Side-chain replacements in a minibinder for an XRE-family regulator

Target, a gammaproteobacterial DNA-binding transcriptional regulator with an XRE-family helix-turn-helix domain: MTEKNIAFAGFKLKGLRINKQYSLAETAKHLDITTSYLSLIENGKKSPSKKVLSKASDLFEVSIDTFYENPKLLEDLEELTKSSDLSEIIQAFEIILREKS

Starting minibinder, 79 residues: SASAAKQIRKAGRLMARRARRLENFEDEDVRLRALEFGLAAIHLLAKQFDIDGIELANDFVTDLYLGPDDDDEDDDDDQ

Computed backbone of the complex, before any changes:
């Protein structure tokens, strides 16, 4: 199942928190969890529940789908990482970010 | 493995720096796409090289939003 214990949702939650300049304590309060538990979530040690993600969606004003894997992106990147070196991945990154749609 | 982790960390640093330098990086959609792409890339690269990507992902998130534009390699690898 999740063999590497990597929680993309937690890292995305951390990024959204830092982007808004919220403290860990402020965010934990809004998510109705302890600061210690939020820290574990953001460091990939614990997976957030659907209830926590729903509250995060409201707090950060993003779709809850934000916290789940994007299967199209993963498919495209999986092909790129198999056949390309790291410099090509960085170039693709810039191109995608410069596009408006 | 240790060499792969170092290279992936450098790639994450470069992605974060280049994102922060984009004119449109103030757009929340751009910031979210950068976060999504960078995390996915680091995850897949770590998986490909059979290393733990947790620390690499954490470093990328921090660098993306809080890293300086002029940050060099944190240790000059010259002697």
């Amino acid at each position: 199942m999740t063999e590497k214990n990597i929680a993309f949702a937690g890292f995305k939650l951390k990024g959204l928190r830092i982007n808004k300049q919220y403290s860990l304590a402020e965010t934990a309060k809004h998510l109705d969890i302890t600061t210690s538990y939020l820290s574990l979530i953001e460091n990939g040690k614990k997976s957030p529940s659907k209830k926590v993600l729903s509250k995060a969606s409201d707090l950060f004003e993003v779709s809850i789908d934000t916290f789940y894997e994007n299967p199209k992106l993963l498919e495209d990147l999986e092909e790129l990482t198999k056949s390309s070196d790291l410099s090509e991945i960085i170039q693709a990154f810039e191109i995608i970010l410069r596009e408006k749609s | 493995s240790a060499s792969a982790a170092k290279q992936i960390r450098k790639a994450g640093r470069l992605m974060a720096r280049r994102a922060r330098r984009l004119e449109n990086f103030e757009d929340e959609d751009v910031r979210l796409r950068a976060l999504e792409f960078g995390l996915a890339a680091i995850h897949l690269l770590a998986k490909q090289f059979d290393i733990d990507g947790i620390e690499l992902a954490n470093d990328f998130v921090t660098d993306l939003y809080l890293g300086p534009d002029d940050d060099d390699e944190d240790d000059d690898d010259d002697q």

The site has two hydrophobic patches, one around target Phe8 and Phe11, bordered by Lys12 and Lys14, and another running from target Leu73 to Leu97. Binder helix 3 covers the first, helix 1 meets the second, and helix 2 spans both. All structures and binding effects here are computed predictions, and none was measured.

Each mutant is made from, and compared with, the working design, the best so far. Replacements are always in the binder.

What follows from Glu36 to Asp, Ala41 to Val and Lys47 to Glu, all in helix 2?

Result: The replacements are predicted to be tolerated, but are not kept. The shorter Asp36 preserves the salt bridge to target Lys12. Val41 settles against target Ile89, while Leu35 and Leu44 lose some packing.

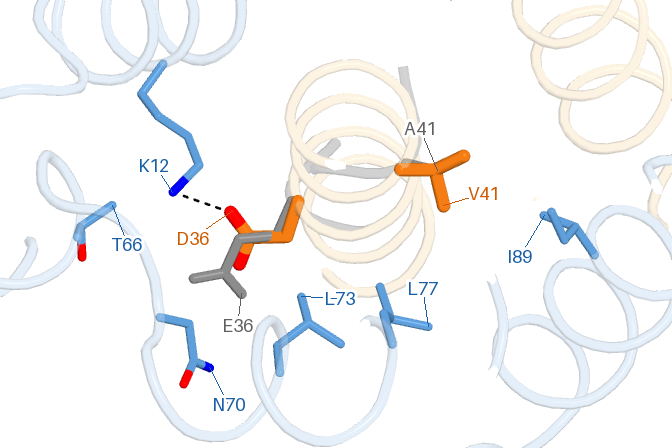
Glu36 to Asp and Ala41 to Val near target Lys12 and Ile89, with old side chains gray, new ones orange and target residues blue. Only one of the repeated predictions is pictured each time, with dashes for its possible hydrogen bonds; a bond that most other predictions lack is treated as absent in the text.

What if Glu36 to Asp comes with Ala57 to Met in helix 3?

Result: Predicted affinity is about unchanged, and the starting design stays. Asp36 again pairs with target Lys12, and methionine, though longer, finds only the target Phe11 that alanine already touches.

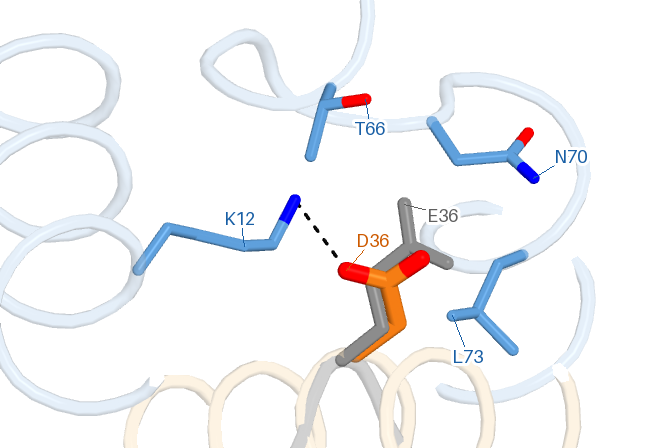
Glu36 to Asp beside target Lys12.

How do Lys47 to Gly, Ile54 to Asn and Asn58 to Asp fare?

Result: The mutant ranks worse. In helix 3, Asn54 trades packing against target Phe11 for a hydrogen bond to target Asn43, and Asp58 loses target Phe11 and Lys14. Uncovering the aromatic ring may be the cost.

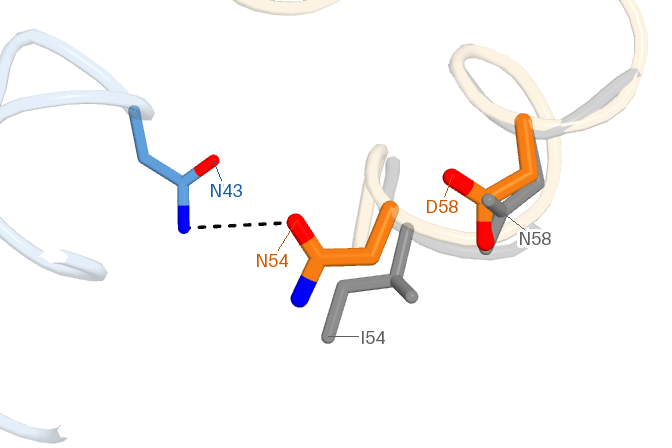
Ile54 to Asn and Asn58 to Asp near target Asn43, with the old binder overlaid on the new pose.

What happens with Ala19 to Ser in helix 1 and Leu44 to Tyr in helix 2?

Result: Predicted affinity decreases. Ser19 only grazes target Phe93, where alanine packs. Tyr44 retains target Glu78 but loses Leu74 and Leu77, suggesting that leucine fits this nonpolar surface better.

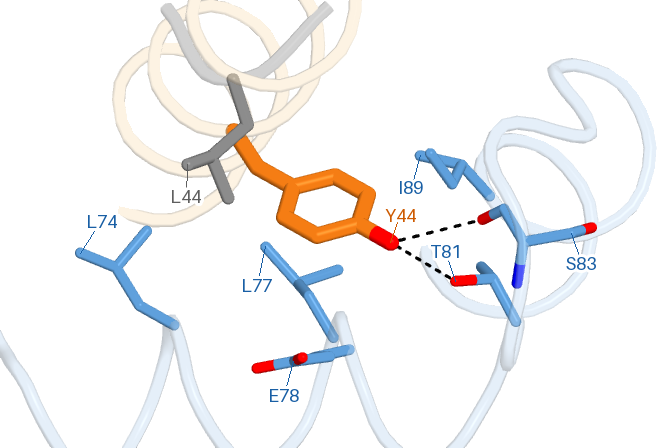
Leu44 to Tyr near target Leu74, Leu77 and Glu78.

What do Leu39 to Val, Lys47 to Asp and Val61 to Arg do?

Result: They are predicted to destabilize the complex greatly. The shorter Val39 keeps target Phe11 but loses Lys12. Arg61 gains hydrogen bonds to target Asn43 and the Glu42 backbone, yet brings positive charge beside target Lys14, which may repel it.

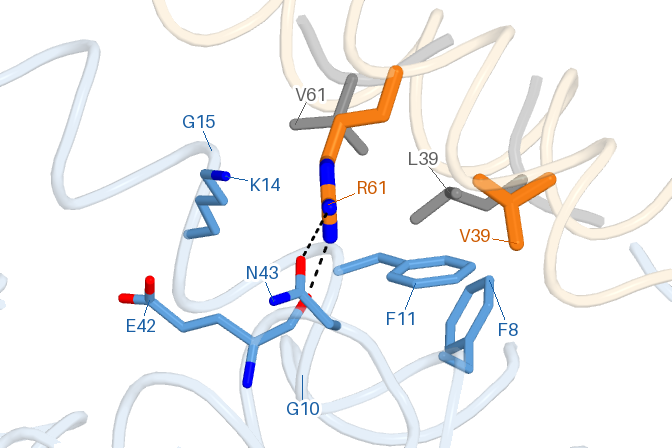
Val61 to Arg and Leu39 to Val around target Phe11 and Lys14.

How about Leu45 to Phe in helix 2 with Leu66 to Met in helix 3?

Result: This is expected to be a weaker binder. Position 45 still meets target Thr81, Leu86 and Ile89, and position 66 still meets target Ile18. Apart from Leu39 losing target Lys12, the contacts offer little explanation.

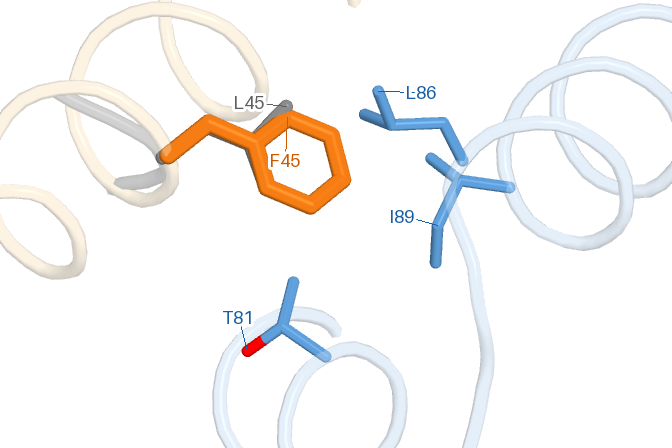
Leu45 to Phe among target Thr81, Leu86 and Ile89.

What comes of Leu45 to Asn with Gly53 to Glu?

Result: The pair is predicted to be damaging. Asn45 hydrogen-bonds to target Thr81 but gives up Leu86, which Glu53 merely brushes. A polar amide probably suits this greasy spot poorly.

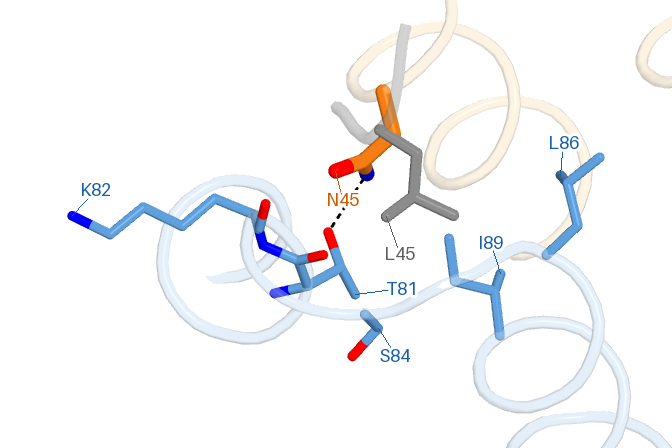
Leu45 to Asn near target Thr81, Leu86 and Ile89.

Where do Ala11 to Ser, Leu39 to His and Tyr65 to Lys, one in each helix, leave the design?

Result: It ranks far worse. Ser11 rests against target Ile90, but His39 loses target Lys12, and Lys65 abandons the tyrosine's contacts with target Gly15, Ile18 and Asn19. The binder shifts position, perhaps because this packing helped to seat it.

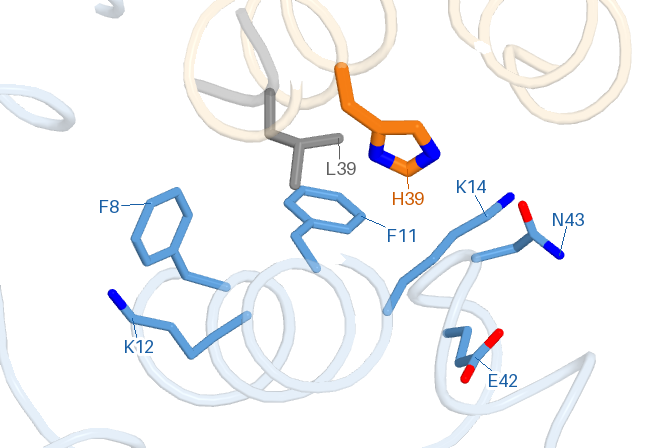
Leu39 to His near target Phe8, Phe11 and Lys12.

What is the effect of Ala19 to Val, Leu35 to Phe and Leu45 to Ala?

Result: Predicted affinity decreases sharply. Val19 retains target Phe93, and Phe35 exchanges target Gly15 for Phe8 and Phe11. Ala45 loses target Thr81 and hardly reaches Leu86 and Ile89, plausibly leaving a hollow.

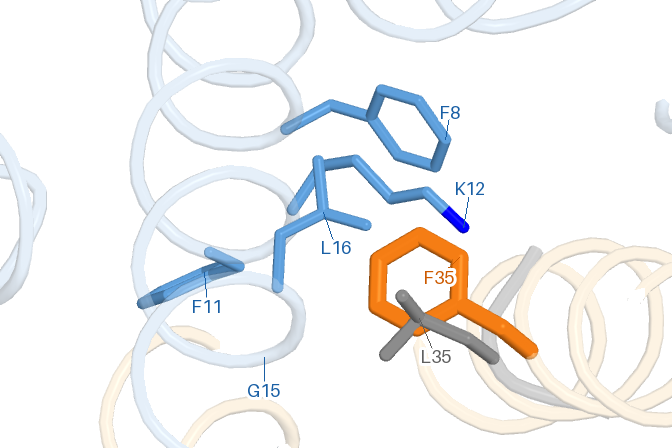
Leu35 to Phe near target Phe8, Phe11 and Lys12.

How does the complex respond to Ala40 to Thr, His43 to Arg and Val61 to Thr?

Result: These are predicted to stabilize it, and the mutant becomes the working design. Position 40 moves from target Leu73 to Leu74 and Leu77. The long, positive Arg43 leaves target Phe8 for Asn5 and a salt bridge with Glu69. Thr61 stays against target Lys14, which gains a hydrogen bond with binder Thr62. No replacement can be credited alone.

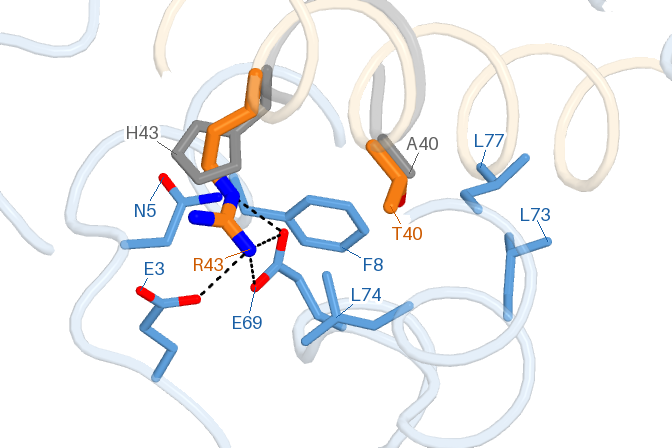
Ala40 to Thr and His43 to Arg near target Asn5, Glu69, Leu74 and Leu77.

What follows from Val30 to Lys and Arg43 to Ser in helix 2?

Result: The mutant ranks worse. Lys30 adds hydrogen bonds to the target backbone at Leu97 and Glu99, but these apparently do not make up for Ser43 exchanging target Asn5 and the Glu69 salt bridge for Phe8.

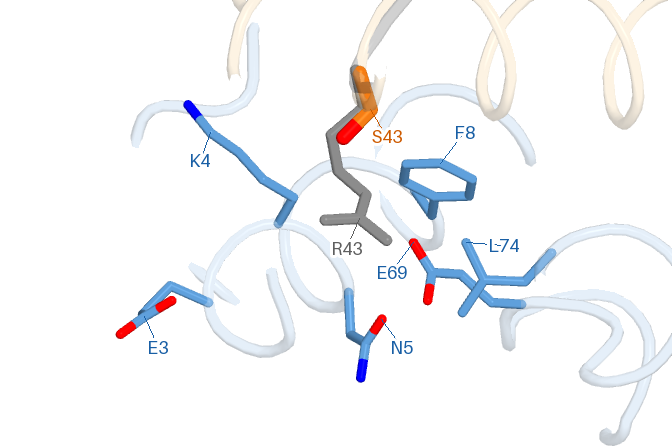
Arg43 to Ser near target Asn5, Phe8 and Glu69.

What about Asn24 to Leu in the loop, with Gly38 to Glu and Asn58 to Glu?

Result: A much weaker binder is expected. Leu24 loses the hydrogen bond to the target Leu97 backbone, and Glu58 loses those to target Lys14 and Asn43. Glu38 presses a charge against target Phe93, where shedding water is probably costly.

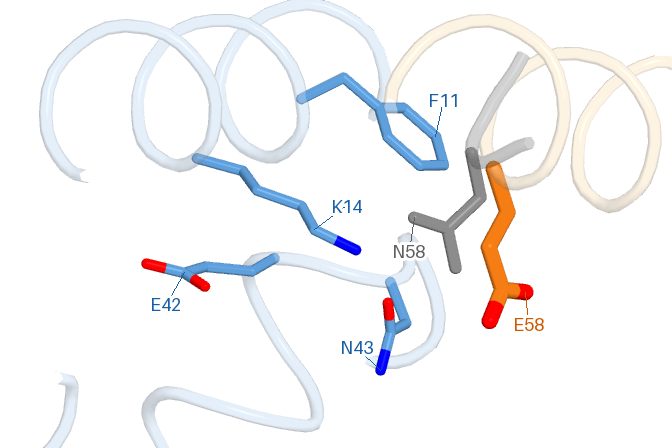
Asn58 to Glu near target Phe11, Lys14 and Asn43.

How do Glu28 to Asn, Leu32 to Met and Asn58 to Trp compare?

Result: Together they are predicted to be damaging. Asn28 touches target Asn19 without the former hydrogen bond, and both Trp58 and binder Thr62 lose their bonds to target Lys14. These losses may outweigh Met32's added packing against target Lys12.

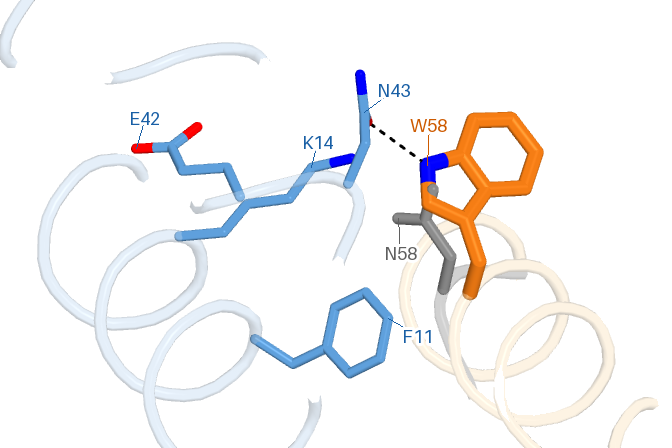
Asn58 to Trp near target Phe11, Lys14 and Asn43.

What happens with Ala11 to Leu, Thr40 to Ile and Asn58 to Ser?

Result: The mutant ranks about the same and is set aside. Leu11 adds target Ile89, and Ile40 adds target Phe8, Glu69 and Leu73. Ser58 keeps target Phe11 but drops its hydrogen bonds, so gains and losses may cancel.

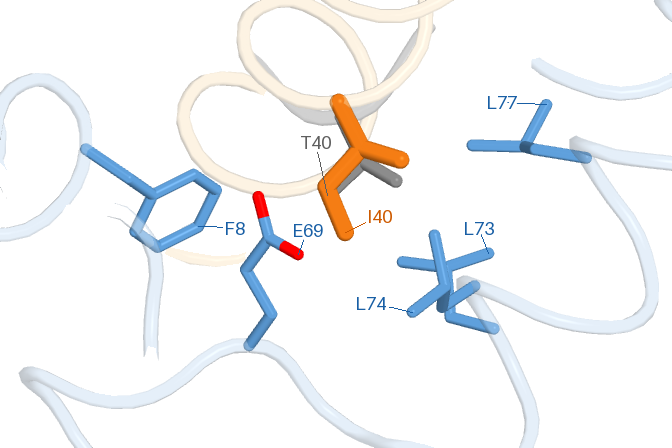
Thr40 to Ile among target Phe8, Leu73, Leu74 and Leu77.

What do Glu36 to Val, Phe37 to Trp and Arg43 to Met do in helix 2?

Result: Predicted affinity decreases. Val36 moves from target Leu73 to Lys12, and Trp37 trades target Ala92 for Leu80. Uncharged Met43 cannot form the salt bridge to target Glu69, a likely contributor.

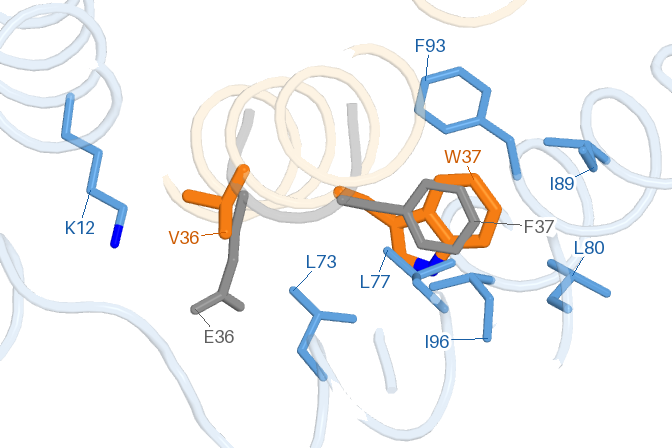
Phe37 to Trp and Glu36 to Val near target Lys12, Leu80 and Phe93.

How do Ile8 to Met, Glu28 to Ser and Lys47 to Arg fare?

Result: They are predicted to be tolerated, without displacing the working design. Met8 and Arg47 only skim the target. Ser28 loses the hydrogen bond to target Asn19, which therefore seems dispensable.

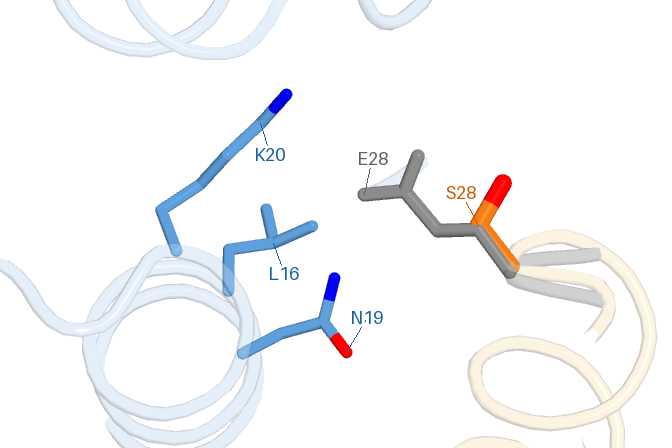
Glu28 to Ser near target Asn19 and Lys20.

What comes of Leu32 to Glu with Glu36 to Asp, a turn apart in helix 2?

Result: The pair is predicted to be advantageous, and both enter the working design. Packing against target Leu16 and Leu73 gives way to salt bridges from both acids to target Lys12. Earlier mutants containing Asp36 show no gain, hinting that Glu32 or the pairing matters, though their backgrounds differ.

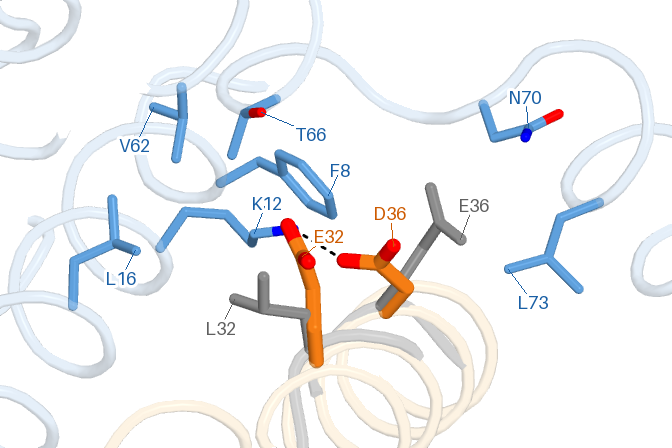
Glu36 to Asp and Leu32 to Glu around target Lys12.

What is the effect of Arg43 to Met, Leu44 to Phe and Ala57 to Leu?

Result: They are predicted to destabilize the complex severely. Met43 forfeits the salt bridge to target Glu69, and Phe44, like tyrosine before it, loses target Leu74 and Leu77. Leu57 still touches target Phe11, so the helix 2 replacements are the likelier causes.

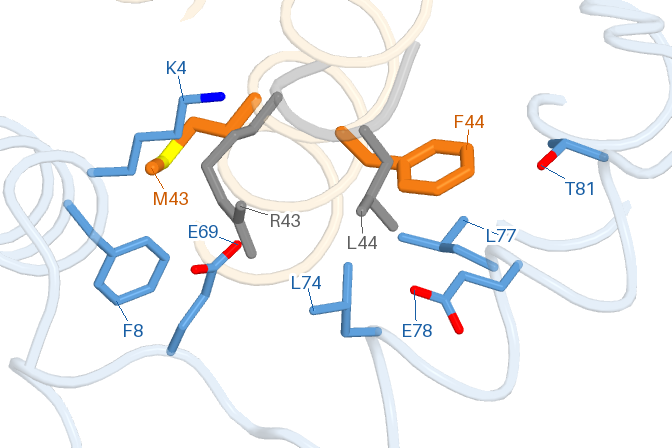
Leu44 to Phe and Arg43 to Met near target Glu69, Leu74 and Leu77.

What about Ala11 to Leu, Arg33 to Ser and Asn58 to Ser?

Result: Predicted affinity holds about level, and the working design stays. Leu11 adds target Leu86 and Ile89. Ser33 swaps hydrogen bonds to the target backbone for contact with target Lys100, and Ser58 again keeps only target Phe11. Extra packing may offset the lost bonds.

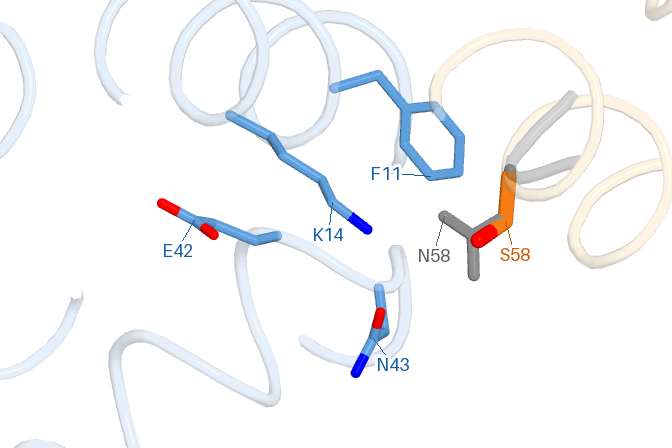
Asn58 to Ser near target Phe11, Lys14 and Asn43.

The best design overall carries Leu32 to Glu, Glu36 to Asp, Ala40 to Thr, His43 to Arg and Val61 to Thr. It ranks far better than the start, and its interface is predicted with confidence.

Final sequence: SASAAKQIRKAGRLMARRARRLENFEDEDVRERALDFGLTAIRLLAKQFDIDGIELANDFTTDLYLGPDDDDEDDDDDQ

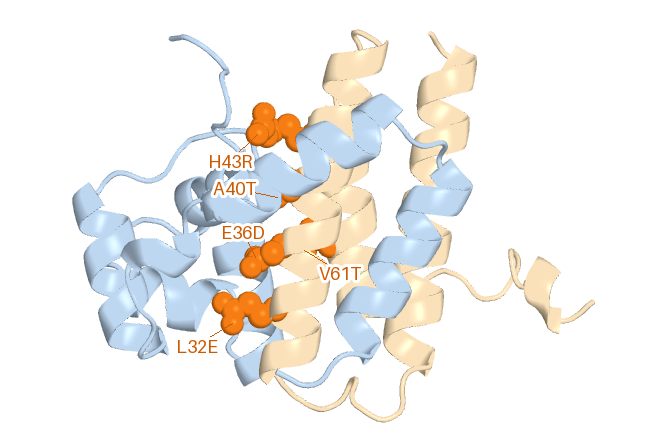
The final complex, with the target pale blue, the binder pale orange and side chains that differ from the start as orange spheres.

The predictions favor a hydrophobic core edged with complementary charges. Binder Met15, Ala19, Ala34 and Phe37 cover target Phe93, while leucines at 39, 44 and 45 meet target Phe11, Leu77 and Ile89, respectively. Around them, the preferred design has acids at 32 and 36 for target Lys12, arginine at 43 for target Glu69, and neutral polar side chains at 58, 61 and 62 for target Lys14.

The predictions disfavor aromatic rings at 44, replacing Leu39, Leu45 or Arg43, acids or tryptophan at 58, and charges placed against target Phe93 or beside a like charge. Because every mutant combines replacements, these preferences for single positions remain inferences.